Binder mutations at the surface of a halobacterial protein

The target is a PD(D/E)XK endonuclease domain-containing protein from Halobacteria, possibly just one domain of it.

Target sequence: MKVGLSVSVPFGDSDRYDLLVDDYETLYRVQCKTGSWVNGSIRFNLYSSTVEESGRVDTDYTPDEIDAYAVYSPKTEHVYWVPIGDTGNGEMRLRVEDPHPKAPKSRINWAEEYRLTEQII

Starting binder sequence: KPKAIREFIIEDEGEKYLFLVFETKDPDYYAVLAFDRDGRAAARRVPKSREEEGYREMIELLR

The predicted pose of the binder on its target:
């Protein structure tokens, strides 16, 4: 039997996740994002923004609040699953196109490694 | 992480919606996620026997 999925939405307005997703091994609190296209990469923010009397407030998501991001990219027409433990600060970029040949060497977060569908079939 | 069996776009009234379909332990239902370009998402169990109607209903939830 293949692993299935059970999904739920939160009932309260204080939870900072959009979905509960249960793959029958792990229960995930999931924040949904739409990624933008920047120079061959998918970019998304690691925070929410609210407007208060003092101005815009950005509030980082933490491992106490969510387990993963589900990132929709209109450009690639895919959704990417990014565990919060794989993220740094502020924003994350998922590389789709090959980097510029002169780009500094660094760790690359390849978008294809975060896809939810199997590539073999 | 979860593994989707299908990923596709439905376009409705000029807007594109991304769908992910998963098996469940119930053989008569899919678990379905739908995403719009504004970062909103919907999640539903959809009967396999009327999956197209299910997808359309999810678009209405996002609208």
């Amino acid at each position: 039997m293949k692993v299935g999925l059970s999904v739920s939405v939160p009932f309260g307005d204080s939870d900072r996740y959009d979905l509960l997703v249960d793959d029958y091994e792990t229960l995930y609190r999931v924040q949904c994002k739409t990624g933008s296209w920047v120079n061959g990469s998918i970019r998304f923010n690691l925070y929410s923004s609210t407007v208060e009397e003092s101005g815009r407030v950005d509030t980082d998501y933490t491992p106490d609040e969510i387990d993963a991001y589900a990132v929709y990219s209109p450009k690639t027409e895919h959704v990417y699953w990014v565990p919060i433990g794989d993220t740094g600060n502020g924003e994350m970029r998922l590389r789709v196109e090959d980097p510029h040949p002169k780009a500094p060497k660094s760790r690359i977060n390849w978008a294809e490694e975060y896809r939810l569908t199997e590539q073999i079939i | 992480k979860p593994k989707a069996i299908r990923e596709f776009i439905i376009e409705d009234e000029g807007e594109k919606y991304l769908f992910l379909v998963f098996e469940t332990k119930d053989p008569d239902y899919y678990a379905v996620l739908a995403f719009d370009r504004d970062g909103r998402a919907a999640a539903r169990r959809v009967p396999k026997s009327r999956e197209e109607e299910g997808y359309r209903e999810m678009i209405e939830l996002l609208r």

None of these binders has been made or tested, so every structure and binding effect is a computed prediction.

What does A4->E do to the starting binder?

Prediction: Binding is greatly impaired. In a binder loop, A4 rests on target L116 and pairs with it through a backbone hydrogen bond. Glutamate lies against target L116 and T117 but loses that bond, and the binder's K3 loses its salt bridge to target E118. The longer side chain may shift the loop.

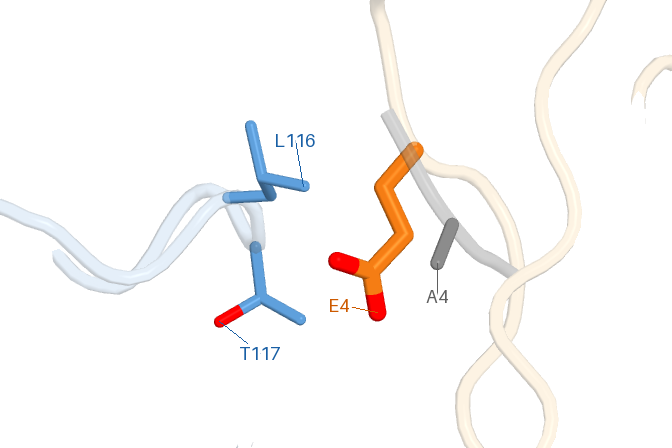
A4->E beside target L116 and T117, with the old side chain gray, the new one orange and target residues blue. Here and below, any dashes link polar atoms that lie close in one sampled model; the text goes by what most predictions agree on, which may be fewer bonds.

How does F35->Y, in the binder's third strand, compare with the start?

Prediction: The variant is far less likely to bind, by the model, and has no reliable pose. F35 sits among target C32, A70, Y72 and V79. Tyrosine adds only a hydroxyl, which this largely nonpolar patch may be unable to accommodate.

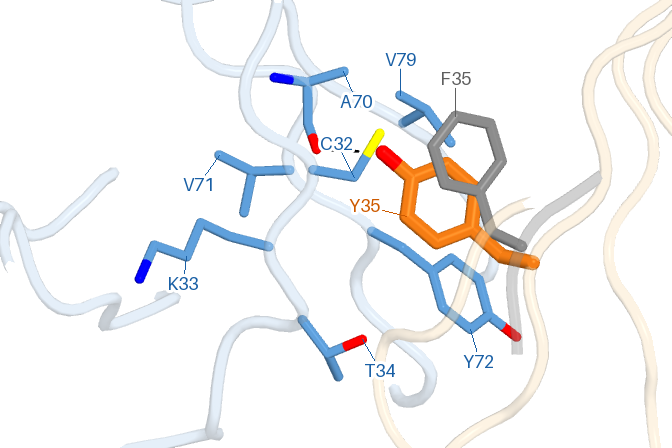
F35->Y with target C32, A70, Y72 and V79.

What about F35->I?

Prediction: Predicted binding is sharply reduced, again without a dependable pose. Isoleucine is nonpolar but shorter and branched near the backbone, which suggests that the patch needs phenylalanine's shape as well as its hydrophobicity.

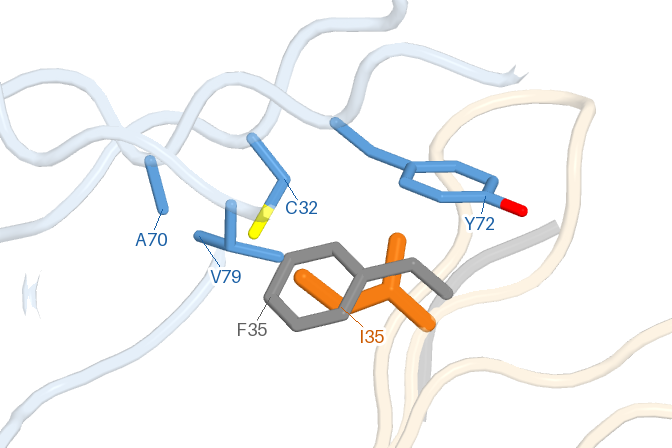
F35->I amid target C32, A70, Y72 and V79.

How does K25->F + A41->M fare?

Prediction: It is a poorer predicted binder. The binder's loop residue 25 keeps target Y24 and adds K2, while residue 41, in the fourth strand, keeps target C32 and adds L19. However, the binder's F35 loses target A70. Methionine might crowd it, though neither mutation is tried alone.

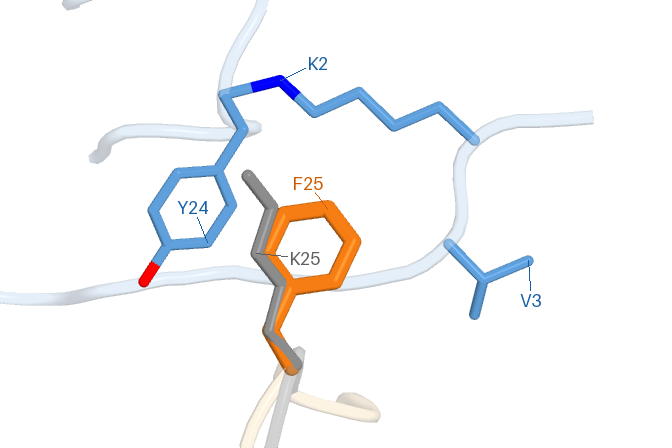
K25->F near target K2, V3 and Y24.

What follows from A4->K + E7->D?

Prediction: The pair is predicted to impair binding severely. In the binder's first strand, E7 hydrogen-bonds to target H78 and the V79 backbone and forms a salt bridge with R115. The shorter aspartate loses these and sits near the like charge of target E118. The binder's K4 gains backbone pairing with target T117 and Q119, suggesting that this segment has slipped.

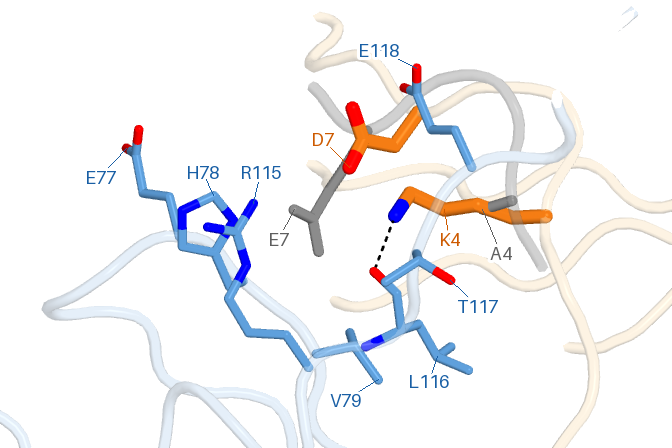
A4->K + E7->D with target H78, V79 and R115 through E118.

And E7->L + D36->L?

Prediction: This variant is predicted to bind much worse. The binder's L7 still touches target H78, but its nonpolar side chain cannot supply glutamate's hydrogen bonds or salt bridge. In the third strand, position 36 also loses its backbone hydrogen bond to target T34. Either loss could contribute.

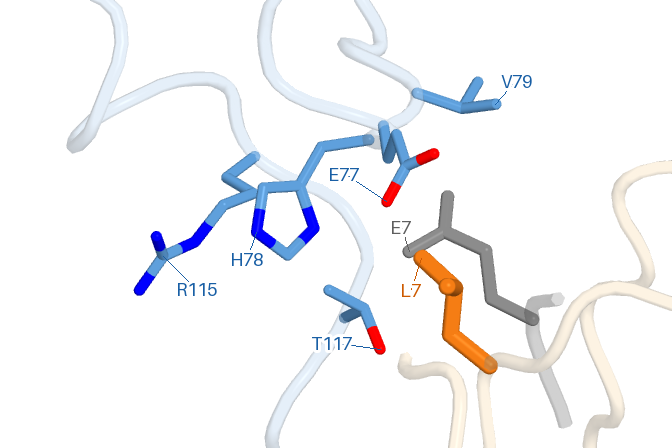
E7->L beside target H78, V79 and R115.

What happens with K3->L + I9->V?

Prediction: Predicted binding is improved, and this variant replaces the start as the incumbent. Loop residue 3 gives up its salt bridge to target E118 and only grazes L116. Valine lies against target E77 as isoleucine did, and the binder's K1 gains contact with target L116. These modest shifts do not clearly explain the gain or single out either mutation.

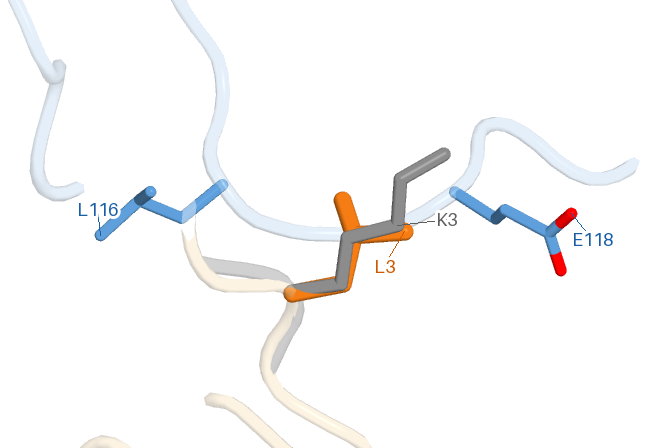
K3->L near target L116 and E118.

How does the incumbent respond to E23->R + A31->P?

Prediction: It becomes a far poorer predicted binder. Loop residue 23 swaps a faint contact with target L5 for one with D23. In the third strand, A31 rests on target L5, whereas proline makes no consistent contact. Proline lacks a backbone NH and may disturb the binder's sheet, although its effect is not isolated.

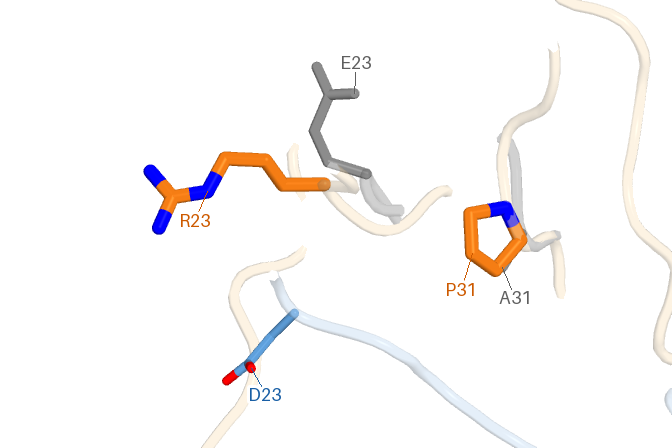
E23->R + A31->P near target D23, with the old binder superimposed on the new pose.

What is the effect of L18->F + A41->E?

Prediction: Predicted binding drops steeply. In the second strand, phenylalanine keeps leucine's contacts with target Y72, E77, H78 and V79. Glutamate at 41 retains target C32 but approaches D18, where the negative charges probably repel. The binder's E7 also loses its bond to the target V79 backbone, so the cause may be shared.

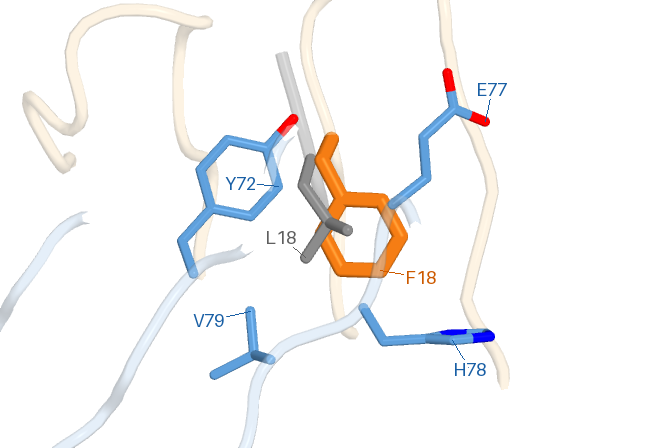
L18->F against target Y72, E77, H78 and V79.

What does E7->S do by itself?

Prediction: It is predicted to impair binding heavily. Serine hydrogen-bonds to target E118 in place of glutamate's partners H78, V79 and R115, and the binder's A4 shifts its backbone pairing from target L116 to T117 and Q119. Along with the aspartate and leucine variants, this suggests that position 7 needs both reach and negative charge.

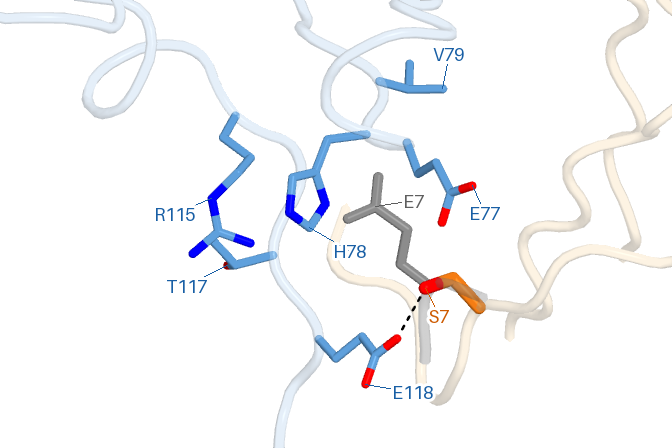
E7->S with target H78, V79, R115 and E118.

Where does L18->F + F35->L lead?

Prediction: The variant is much less likely to bind, by the model, and cannot be placed reliably. In the incumbent, both binder residues contact target Y72 and V79. Moving the aromatic ring from position 35 to 18 apparently fails to rebuild that shared surface.

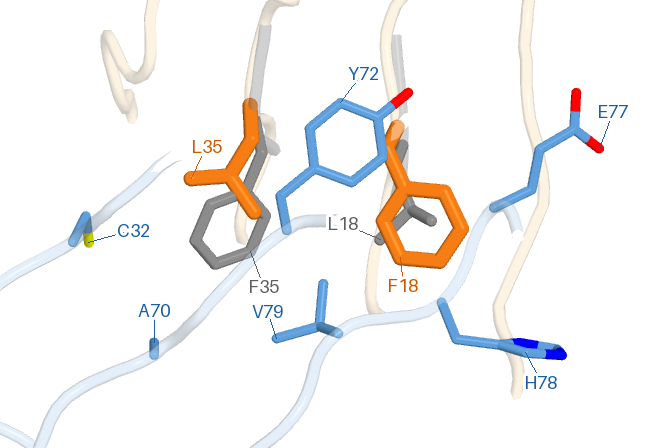
L18->F + F35->L around target C32, A70, Y72, E77 and V79.

What about P2->L + F35->A?

Prediction: Predicted binding is greatly reduced, and the pose is uncertain. The binder's P2 lies against target V21, W81 and L116, and leucine would make its loop less rigid. Alanine removes the ring at 35, which could be enough to explain the result, given the single mutations there.

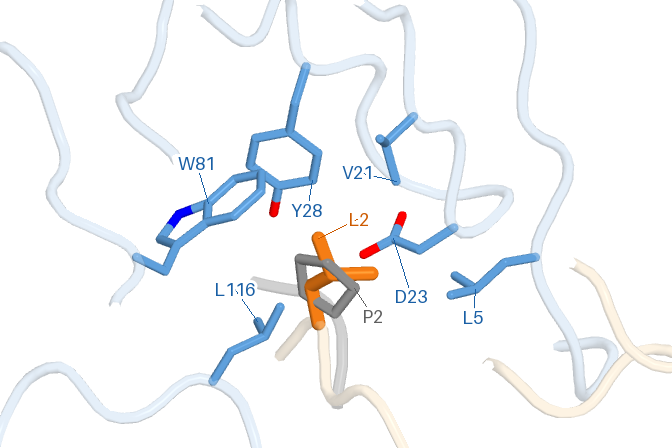
P2->L near target V21, W81 and L116.

How does D38->Y, in a binder loop, compare with the incumbent?

Prediction: It is a better predicted binder and becomes the incumbent. An acidic side chain gives way to a neutral aromatic one, but both only brush target T34, so the contacts do not explain the improvement.

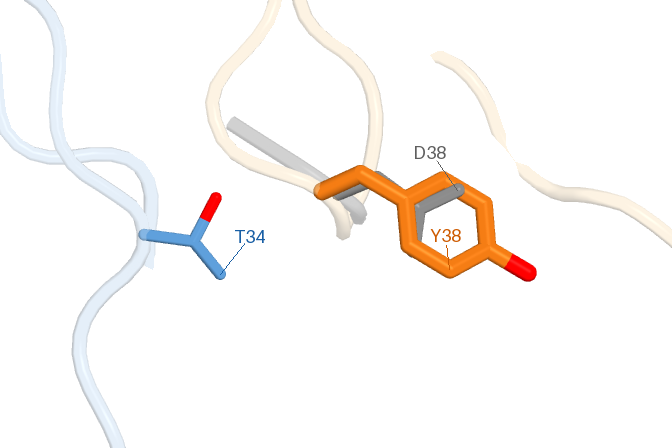
D38->Y beside target T34.

What comes of K1->M + D36->R?

Prediction: The pair is predicted to improve binding and is carried forward. Methionine keeps lysine's packing on target W81 and L116 and extends it to L5, V21 and Y28. Hydrogen bonds to target Y28 and R115 give way to one with D23, while the binder's P2 leaves target W81 and L116 for G4 and D23. Arginine preserves position 36's backbone bond to target T34. An uncharged, flexible side chain plausibly suits the hydrophobic patch around position 1, but the credit cannot be divided.

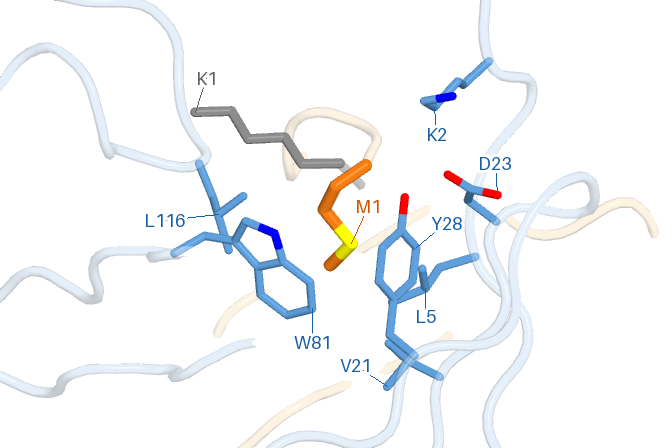
K1->M among target L5, V21, D23, Y28, W81 and L116.

What does R37->E, in the third strand, change?

Prediction: Predicted binding is essentially unchanged, and the incumbent stays. Arginine only skims target T34 and Y72, while glutamate rests on P74. Charge seems to matter little at this lightly engaged position.

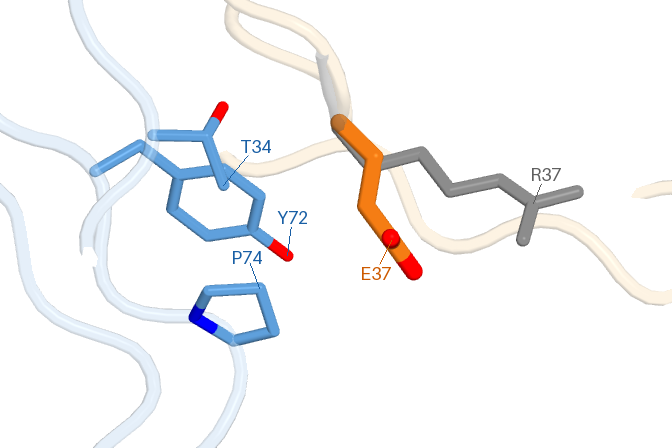
R37->E near target T34, Y72 and P74.

How does L20->K fare?

Prediction: It is predicted to bind far worse, with no trustworthy pose. In the binder's second strand, L20 presses against target V79. Lysine probably puts a charge where it is costly to bury.

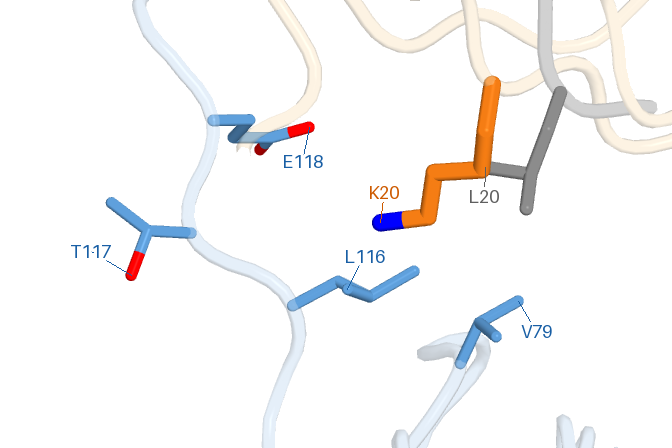
L20->K with target V79 and L116 through E118.

What results from T24->I + A43->V?

Prediction: Predicted binding is reduced. Loop residue 24 settles more firmly on target Y24, but in the fourth strand, alanine's packing on target V7 becomes glancing valine contacts with S6, V7, L19 and L20. The binder's M1 also loses target L5 and D23. Extra bulk at either site may displace the binder.

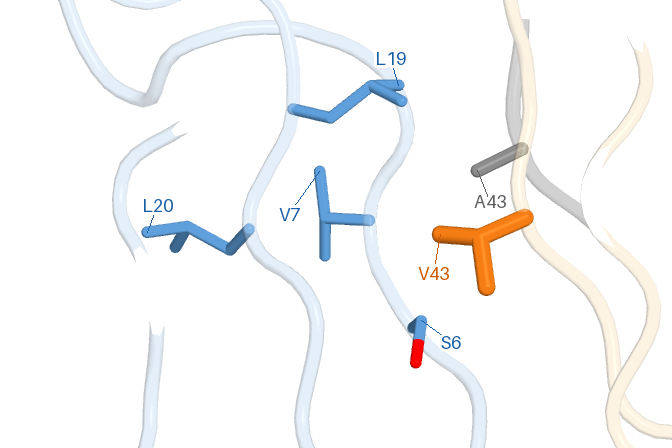
A43->V beside target S6, V7, L19 and L20.

And K25->R + F35->Y?

Prediction: This is a much poorer predicted binder, with no credible pose. Arginine keeps the charge of the binder's K25, which lies against target Y24 and bonds to it through the backbone. Tyrosine at 35 is the likelier cause, since it has a similar effect alone in the starting binder.

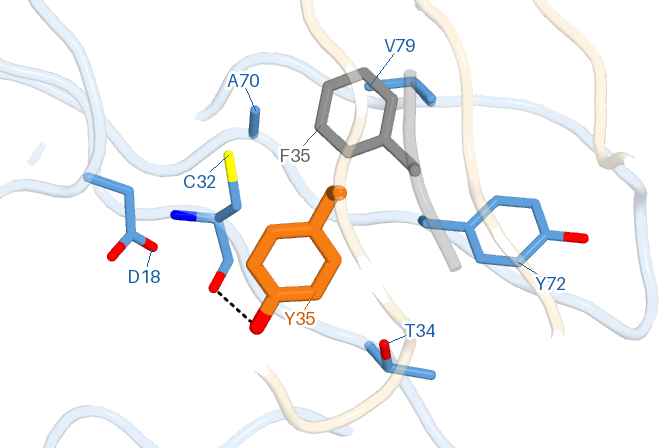
F35->Y with target D18, C32, A70, Y72 and V79.

The best design overall carries K1->M + K3->L + I9->V + D36->R + D38->Y. It is predicted to bind far better than the start, with a confidently modelled interface.

Final binder sequence: MPLAIREFVIEDEGEKYLFLVFETKDPDYYAVLAFRRYGRAAARRVPKSREEEGYREMIELLR

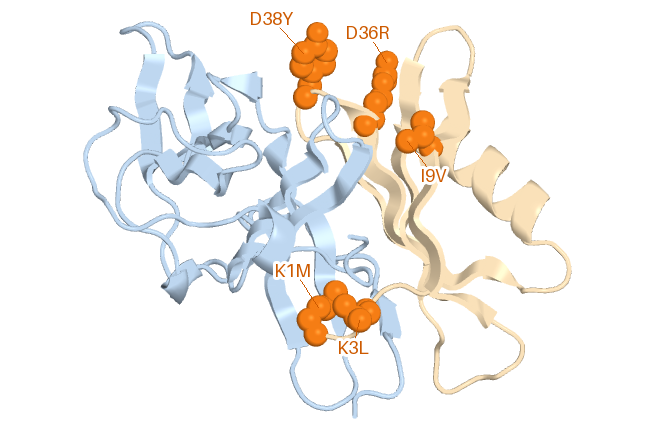
The final complex, with the target pale blue, the binder pale orange and side chains that differ from the start as orange spheres.

For this target, the predictions favor a binder with phenylalanine at 35 against target C32, A70, Y72 and V79, supported by leucines at 18 and 20. They favor glutamate at binder position 7 to reach target H78, V79 and R115, and alanine at 4 with its backbone paired to target L116. Methionine at 1 appears to suit the patch around target Y28 and W81, though it is only tried alongside R36. The binder's L3 and V9 are likewise favored as a pair, and Y38 alone, while position 37 accepts either charge.

The predictions argue against replacing the binder's F35 or E7, or putting a charged residue at 4 or 20. On weaker evidence from paired mutations, they favor keeping alanine at binder positions 31, 41 and 43, avoiding proline in the third strand and keeping acidic side chains away from target D18.